Reading a Beta-Sheet Minibinder One Change at a Time

The target is a bacterial metallo-beta-lactamase domain-containing protein, a member of a fold family shared by many metal-dependent hydrolases. The binder is a 63-residue minibinder. Every structure and every binding outcome described here was computed from models; nothing was measured in the laboratory.

Target sequence: MPNVSEGIAYQGEETLTVGPFRIQFMKTIHPVPCYAMRFEEINTGKVFVFGADSAYLPAFVPFVKEADLFLADTNLFNGNEGHPAHMTAAEVGSIAEAGEVKGLVLTHLPQKGDLNVLLEQARAAAPSVAVSLAAKHRIITI

Starting binder sequence: LTERERERTRIADIVTVRFPRPDGSSVLMTLTLYESKETGRLALVQIVIRDGDPEYEILFRFQ

Here is the predicted structure of the unmutated complex.
Amino acid sequence: MPNVSEGIAYQGEETLTVGPFRIQFMKTIHPVPCYAMRFEEINTGKVFVFGADSAYLPAFVPFVKEADLFLADTNLFNGNEGHPAHMTAAEVGSIAEAGEVKGLVLTHLPQKGDLNVLLEQARAAAPSVAVSLAAKHRIITI
Amino acid sequence: LTERERERTRIADIVTVRFPRPDGSSVLMTLTLYESKETGRLALVQIVIRDGDPEYEILFRFQ
Repeated sequence: MPNVSEGIAYQGEETLTVGPFRIQFMKTIHPVPCYAMRFEEINTGKVFVFGADSAYLPAFVPFVKEADLFLADTNLFNGNEGHPAHMTAAEVGSIAEAGEVKGLVLTHLPQKGDLNVLLEQARAAAPSVAVSLAAKHRIITI
Repeated sequence: LTERERERTRIADIVTVRFPRPDGSSVLMTLTLYESKETGRLALVQIVIRDGDPEYEILFRFQ
């Protein structure tokens, strides 16, 4: 089984192939090095983006462009925009809407507060996108 | 995961994505997000890819 170490693939612009996936990386805004990943399934062309831990970054929009699924770290309710390490529901939703992703799944959710409010906040920013919350044991088909 | 990583993190989320193919088979990708107990930030992500018998593991450490 091949294993991939963090950081070994990056001279900044390289892609990596692991099994049936071609993977592109984007460095995010976070206090420690962190990378978002864009997975293309080679046989079908389906695209999944994992946003990792990040503050808001305009470069997310082209990075997620037309992805079938964007899995986004949504740690903050609206009102906390511009946080140096995390994004709000509105920030995540705006990326998904502008990027024209088909589905947005919110993960790394706030520990406190009403997650239905978080979901509605993301949906308001992404009216064209199917938005849902991550859940243990949920299988998302793309 | 090392024993230290198990002790210092908790699972923030587990997400499984299924990539169906025209022949009826599927690739499964499971992401297990581990957050630091100390900071609440993502510490590492384990990604397991299952394509029939072949299984691939990607482990990204952020700390």

The target site is a mostly greasy sheet surface. Phe21, Phe39, Phe48, Phe50 and Met37 supply much of its bulk, and Ile140 and Ile142 lie on a neighboring strand. Charged and polar groups surround it: Glu41, Lys136, Arg138, and loop residues including His30, His86 and His108.

The binder answers with four strands. In the starting model, Arg18 on strand 1 pairs its backbone with the target's Ile140 and Ile142, while Val17 and Phe19 face the greasy surface. Met29, Leu31 and Leu33 on strand 2 continue that surface, a loop around residues 40 to 42 reaches toward His108 and Asp53, and strand 4 lies near Val18, Phe25 and Met37. Each variant below is compared with the running best at that point.

1. The first variant combined R21H and G40S. Arg21, on strand 1, formed a salt bridge with the target's Glu41, and Gly40, in the loop, made a backbone hydrogen bond to His108. Predicted affinity for the R21H and G40S variant stayed about the same, so the starting design remained the running best. His21 kept a hydrogen bond to Glu41, while Ser40 had only slight contact with His108. The retained polar link at Glu41 may have helped the site absorb the change.

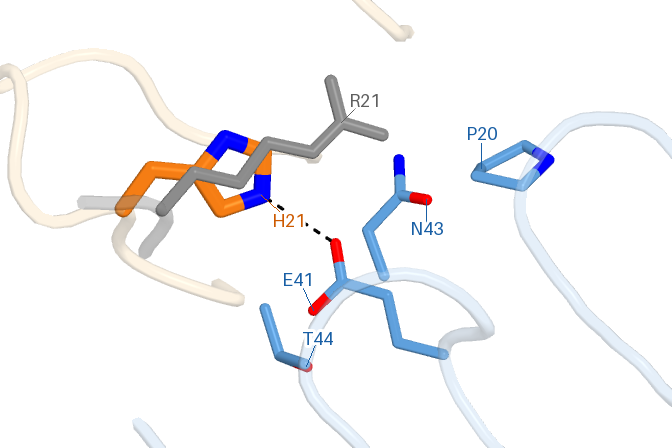
R21H, shown with the target's Pro20, Glu41, Asn43 and Thr44; the old side chain is gray, the new one orange and the target residues blue. Here and below, any dashes link polar atoms that lie close in one sampled model; the text goes by what most predictions agree on, which may be fewer bonds.

2. Next came E55D and L59F, both on strand 4. Glu55 lay at the fringe of the interface near Met1, and Leu59 had only light contact with Val4 and Glu6. Following E55D and L59F, the complex with the target was predicted to be about equally stable, and the running best did not change. Asp55 gained a backbone hydrogen bond to Asn3, and Phe59 brushed Ser5, Glu6 and Gly7. Gly40 lost its hydrogen bond to His108, so small gains and losses may have balanced.

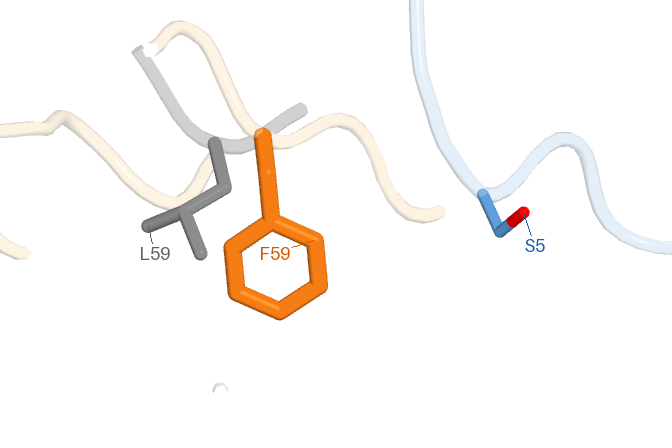
L59F, shown with the target's Ser5.

3. This variant paired M29W with L42E. Met29, on strand 2, sat against Phe21, Phe39 and Phe48. Leu42, in the loop, covered Ala52 and Asp53 and made a backbone hydrogen bond to Asp53. With M29W and L42E, the predicted hold of the binder on the target loosened greatly, and the variant was set aside. The model did not settle on a reliable bound arrangement, so its new contacts cannot be read. Tryptophan's extra bulk, glutamate's charge near Asp53, or both could be responsible.

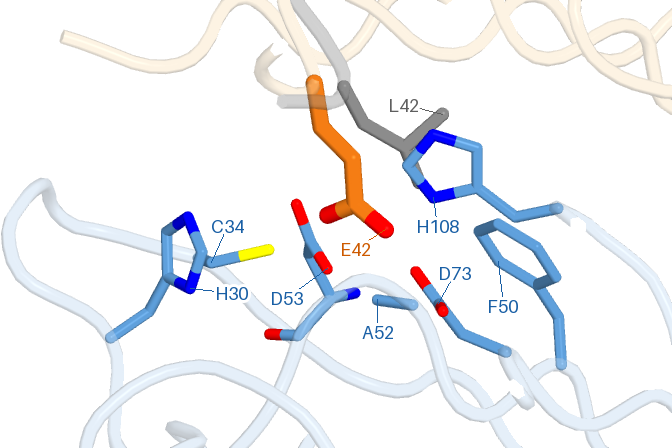
L42E, laid onto the earlier design's pose, with the target's His30, Cys34, Phe50, Ala52, Asp53, Asp73 and His108.

4. P54K and I58L came together on strand 4. Pro54 had no steady contact with the target, while Ile58 rested on Val18. For P54K and I58L, the predicted outcome was a gain of affinity, and this variant became the running best. Lys54 still had no steady target contact, and Leu58 still rested on Val18. The contacts therefore do not explain the gain. One possibility is that replacing proline, which lacks a backbone N-H, suited the binder's own strand better.

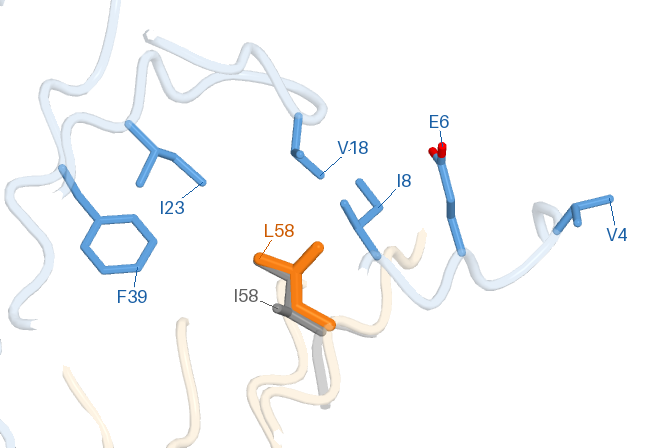
I58L, shown with the target's Val4, Glu6, Ile8, Val18, Ile23 and Phe39.

5. V17W and I47M were tried on the new running best. Val17, on strand 1, packed against Phe48, Leu69 and Ile142; Ile47, on strand 3, packed against Phe39. Predicted affinity for the V17W and I47M variant went down sharply, and it was not kept. Trp17 touched Phe48, Leu69, Leu71, Ile140 and Ile142, while Met47 stayed on Phe39. Elsewhere, Val15 lost Leu71 and Glu35 lost its hydrogen bond to His108. A bulky tryptophan may have disturbed its surroundings despite touching more residues, though the pair leaves this unproven.

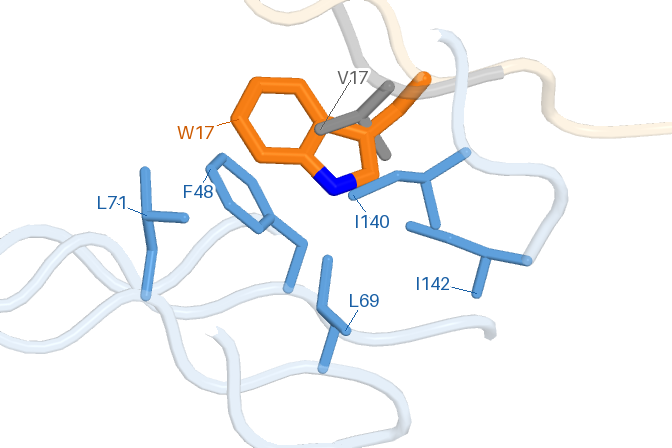
V17W, shown with the target's Phe48, Leu69, Leu71, Ile140 and Ile142.

6. The next changes were D13S and F60K. Asp13, at the start of strand 1, hydrogen-bonded to Thr107, and Phe60, on strand 4, packed against Phe25 and Met37. Following D13S and F60K, the complex with the target was predicted to be about equally stable, leaving the running best in place. Ser13 hydrogen-bonded to the backbone of Ala135, but Lys60 had only marginal contact with Tyr35. Ile14 gained backbone hydrogen bonds with Lys136 and Arg138, which may have offset the lost aromatic packing.

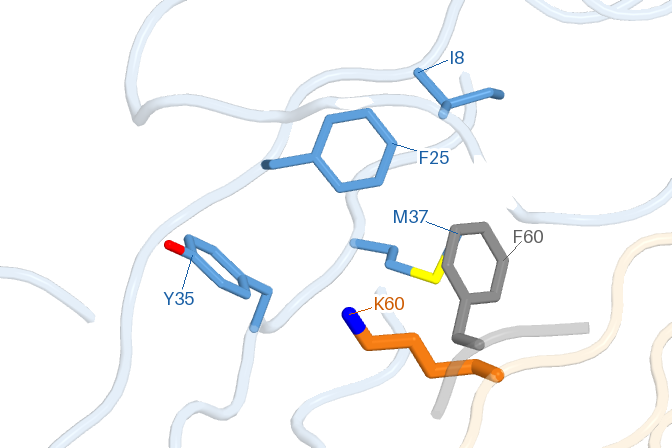
F60K, shown with the target's Ile8, Phe25, Tyr35 and Met37.

7. D13G and L59Q followed. Asp13 again began with its hydrogen bond to Thr107, while Leu59 had no steady target contact. With D13G and L59Q, the predicted hold of the binder on the target was about unchanged, and the running best stood. Neither Gly13 nor Gln59 made a steady contact. Phe62 gained packing against Tyr35, while Glu35 and Gly40 both lost hydrogen bonds to His108. The single hydrogen bond from Asp13 may therefore have contributed little.

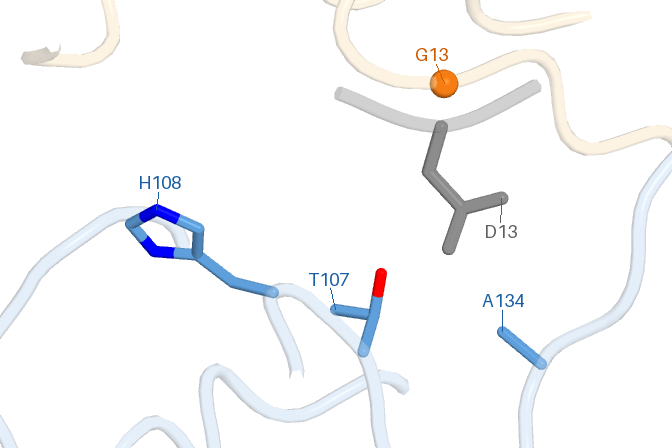
D13G, shown with the target's Thr107, His108 and Ala134.

8. R18H was joined by K54S. Arg18, in the middle of strand 1, paired its backbone with Ile140 and Ile142, and also hydrogen-bonded to and packed against Thr141. Lys54 had no steady contact. For R18H and K54S, the predicted outcome was about no change in affinity, so neither was carried forward. His18 reproduced all of the arginine's listed contacts, and Ser54 remained without any. That preserved pattern fits the flat result.

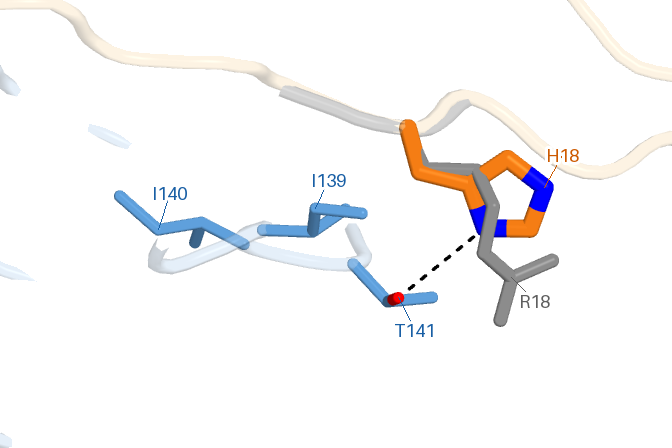
R18H, shown with the target's Ile139, Ile140 and Thr141.

9. L31Y and L33D changed two neighbors on strand 2. Leu31 packed against Phe48 and Phe50, and Leu33 against Phe50. Predicted affinity for the L31Y and L33D variant went down, and the running best was retained. Tyr31 kept Phe50 but lost Phe48, while Asp33 had no steady target contact. Hydrogen bonds from Glu35 and Gly40 to His108 also disappeared. A charged aspartate is a poor match for the greasy face of Phe50, a likely but not isolated cause.

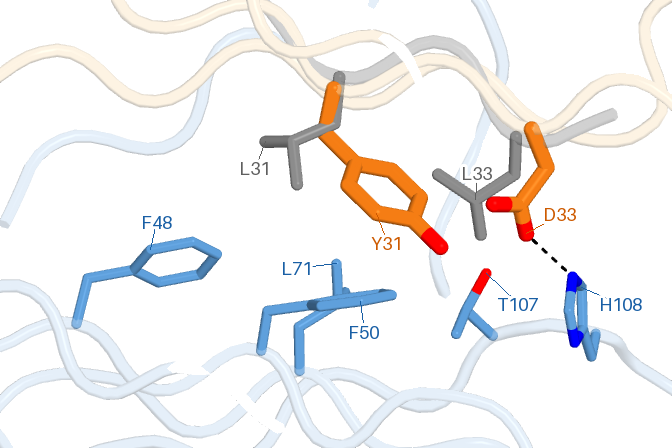
L31Y and L33D, shown with the target's Phe48, Phe50, Leu71, Thr107 and His108.

10. D13N and L33I came next. Asp13 hydrogen-bonded to Thr107, and Leu33 packed against Phe50. Following D13N and L33I, the complex with the target was predicted to be more stable, and this variant became the running best. Asn13 packed against Lys136, and Ile33 kept Phe50. Ile14 gained a backbone hydrogen bond with His137, as did Thr16 with Arg138, although Val15 lost Leu71 and Glu35 lost His108. The added backbone pairing may have helped, but neither change can claim the gain alone.

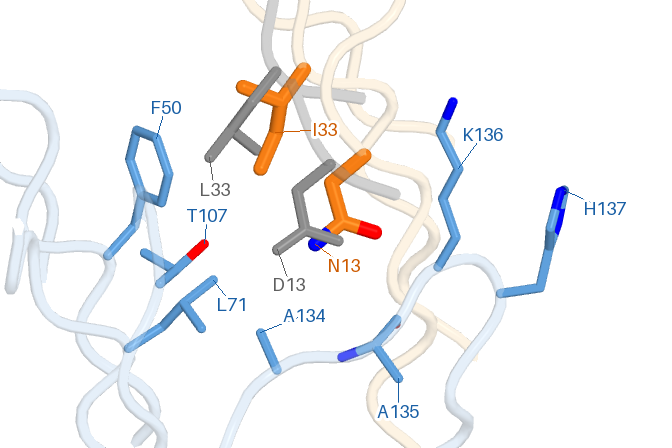
D13N and L33I, shown with the target's Phe50, Leu71, Thr107, Ala134, Ala135, Lys136 and His137.

11. Here E35Y was combined with R41D. Glu35, on strand 2, now had no steady target contact, and Arg41, in the loop, packed against Pro31. With E35Y and R41D, the predicted hold of the binder on the target tightened, and both changes were carried forward. Tyr35 packed against His108 and hydrogen-bonded to its backbone. Asp41 hydrogen-bonded to His30, His86 and His108, despite lying close to the like-charged Asp53. An acidic group among histidines is a plausible contributor, though the pair was not separated.

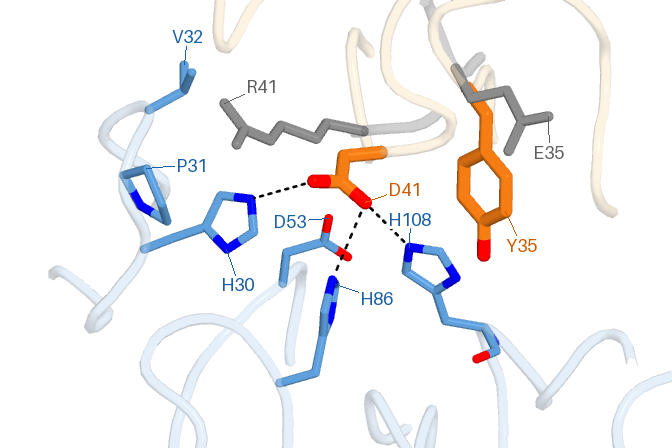
R41D and E35Y, shown with the target's His30, Pro31, Val32, Asp53, His86 and His108.

12. The next pair was E57Y and F62M. Glu57, on strand 4, had slight contact with Pro2 and Asn3, while Phe62, near the binder's end, packed against Cys34, Tyr35 and Met37. For E57Y and F62M, the predicted outcome was a loss of affinity, and the running best stayed as it was. Tyr57 gained a backbone pairing with Glu6, but Met62 kept only Cys34. Asn13 also lost its hydrogen bond to Ala135. Less packing around residue 62 may have contributed.

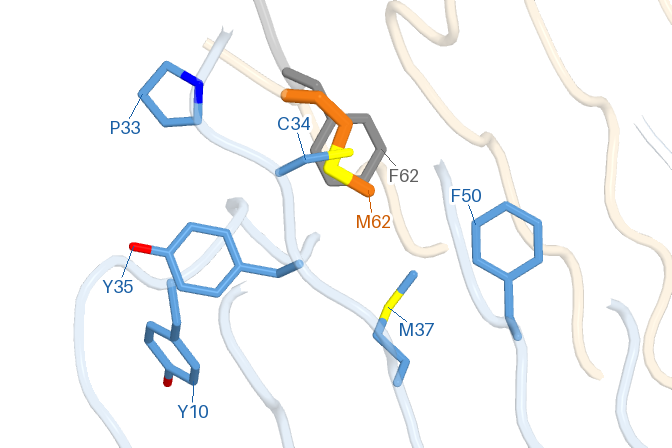
F62M, shown with the target's Tyr10, Pro33, Cys34, Tyr35, Met37 and Phe50.

13. N13D was tried with E55P. Asn13 hydrogen-bonded to the backbone of Ala135, and Glu55 packed against Met1. Predicted affinity for the N13D and E55P variant went down, so Asn13 and Glu55 were retained. Asp13 had only loose contact around Thr107 and Ala134 to Lys136, and Pro55 had no steady contact. Asp41 also lost its hydrogen bond to His30. The missing contacts at both edited positions fit the weaker prediction, but their separate effects are unknown.

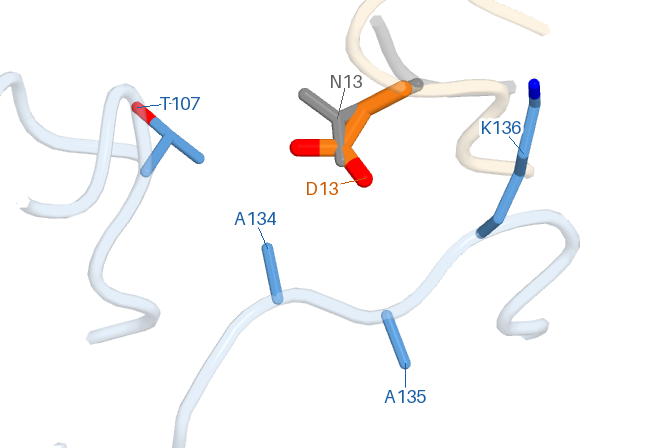
N13D, shown with the target's Thr107, Ala134, Ala135 and Lys136.

14. Y35L and Y56D altered two tyrosines. Tyr35 packed against His108 and hydrogen-bonded to its backbone; Tyr56, on strand 4, packed against Pro2, Val18, Gly19 and Pro20. Following Y35L and Y56D, the complex with the target was predicted to be about equally stable, and the running best was unchanged. Leu35 still packed against His108, while Asp56 kept only Val18. Asp41 lost His30 as well. Retained packing at residue 35 may have helped, but the contacts do not fully explain the tolerance.

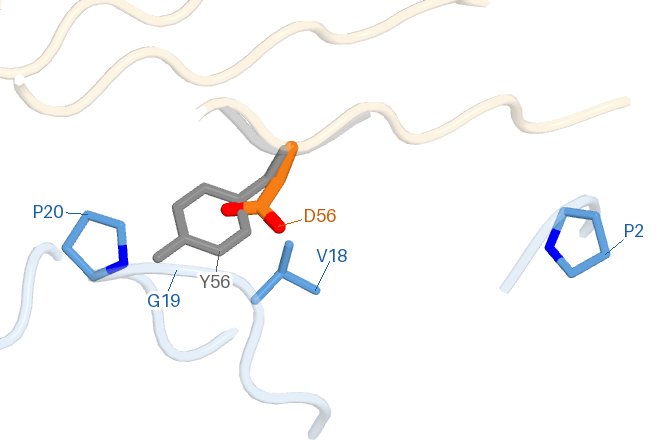
Y56D, shown with the target's Pro2, Val18, Gly19 and Pro20.

15. R21Q and L59K were introduced together. Arg21 formed a salt bridge with Glu41 and packed against Thr44, whereas Leu59 had no steady target contact. With R21Q and L59K, the predicted hold of the binder on the target was about unchanged, and neither change was kept. Gln21 hydrogen-bonded to Glu41 and Asn43, while Lys59 lay lightly against Ser5 through Ile8. Arg61 lost its salt bridge with Glu6. Glutamine's polar contacts may have compensated for the charge lost at residue 21.

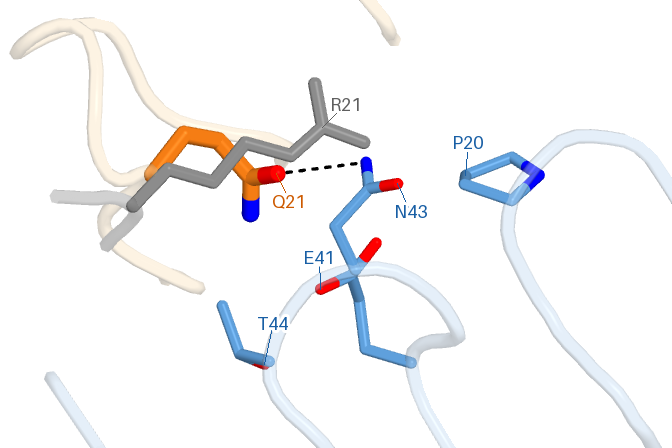
R21Q, shown with the target's Pro20, Glu41, Asn43 and Thr44.

16. G40S returned, this time with F60M. Gly40 made a backbone hydrogen bond to His108, and Phe60 packed against Phe25 and Met37. For G40S and F60M, the predicted outcome was about no change in affinity, and the running best was kept. Ser40 preserved the backbone hydrogen bond, and Met60 preserved both packing contacts. Asp41 lost His86 and Arg61 lost Glu6, while Ile47 gained Met37. Methionine's greasy side chain seems an adequate stand-in for phenylalanine here.

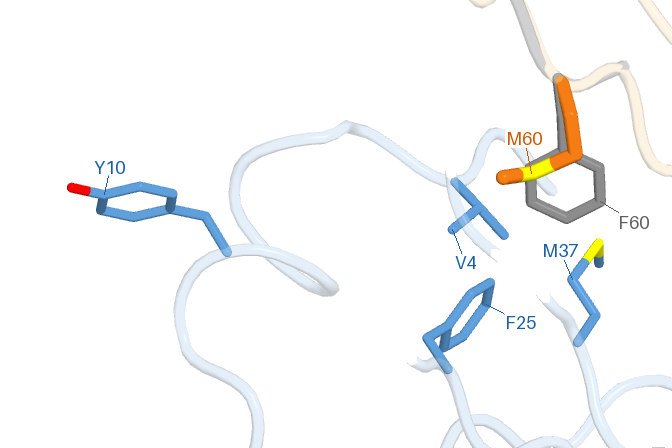
F60M, shown with the target's Val4, Tyr10, Phe25 and Met37.

The overall best is the variant from the eleventh trial, carrying D13N, L33I, E35Y, R41D, P54K and I58L. Its predicted affinity is far better than that of the starting design.

Final binder sequence: LTERERERTRIANIVTVRFPRPDGSSVLMTLTIYYSKETGDLALVQIVIRDGDKEYELLFRFQ

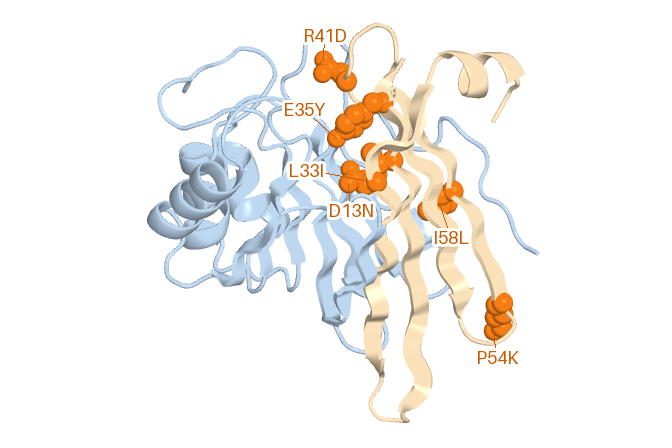
The whole final complex, with the target pale blue, the binder pale orange, and the side chains that differ from the start shown as orange spheres.

What this target wants from a binder, according to the predictions, is a well-paired strand beside target residues 136 to 142 and a fitted greasy face over its phenylalanines. Val17, Phe19, Met29, Leu31 and Ile33 carry much of that face in the final model. Aliphatic side chains look suitable at 17, 31 and 33, and methionine at 29. The predictions advise against tryptophan at 17 or 29 and aspartate at 33, although each appeared in a pair.

At the edge of strand 1, residue 13 favors a small, neutral polar side chain that can reach the backbone of Ala135. Asparagine appeared in a favorable pair, and the return to aspartate in an unfavorable one; serine and glycine were tolerated in an earlier background. Position 21 suits polar side chains that can engage Glu41, with arginine, histidine and glutamine all acceptable.

Around the histidines, the favored combination is Tyr35 with Asp41, but leucine at 35 also held up, so packing against His108 may matter more than the tyrosine's hydrogen bond. Leu42 is best left greasy, since glutamate there was part of a severe predicted loss.

Strand 4 is more forgiving. Position 60 accepted phenylalanine, methionine and even lysine, and position 59 accepted several kinds of side chain. Phe62 and Glu55 deserve more caution, because methionine and proline there accompanied predicted losses. The broader lesson is to preserve fit and backbone pairing before chasing extra contacts: a larger side chain can touch more of the target and still be predicted to bind less well.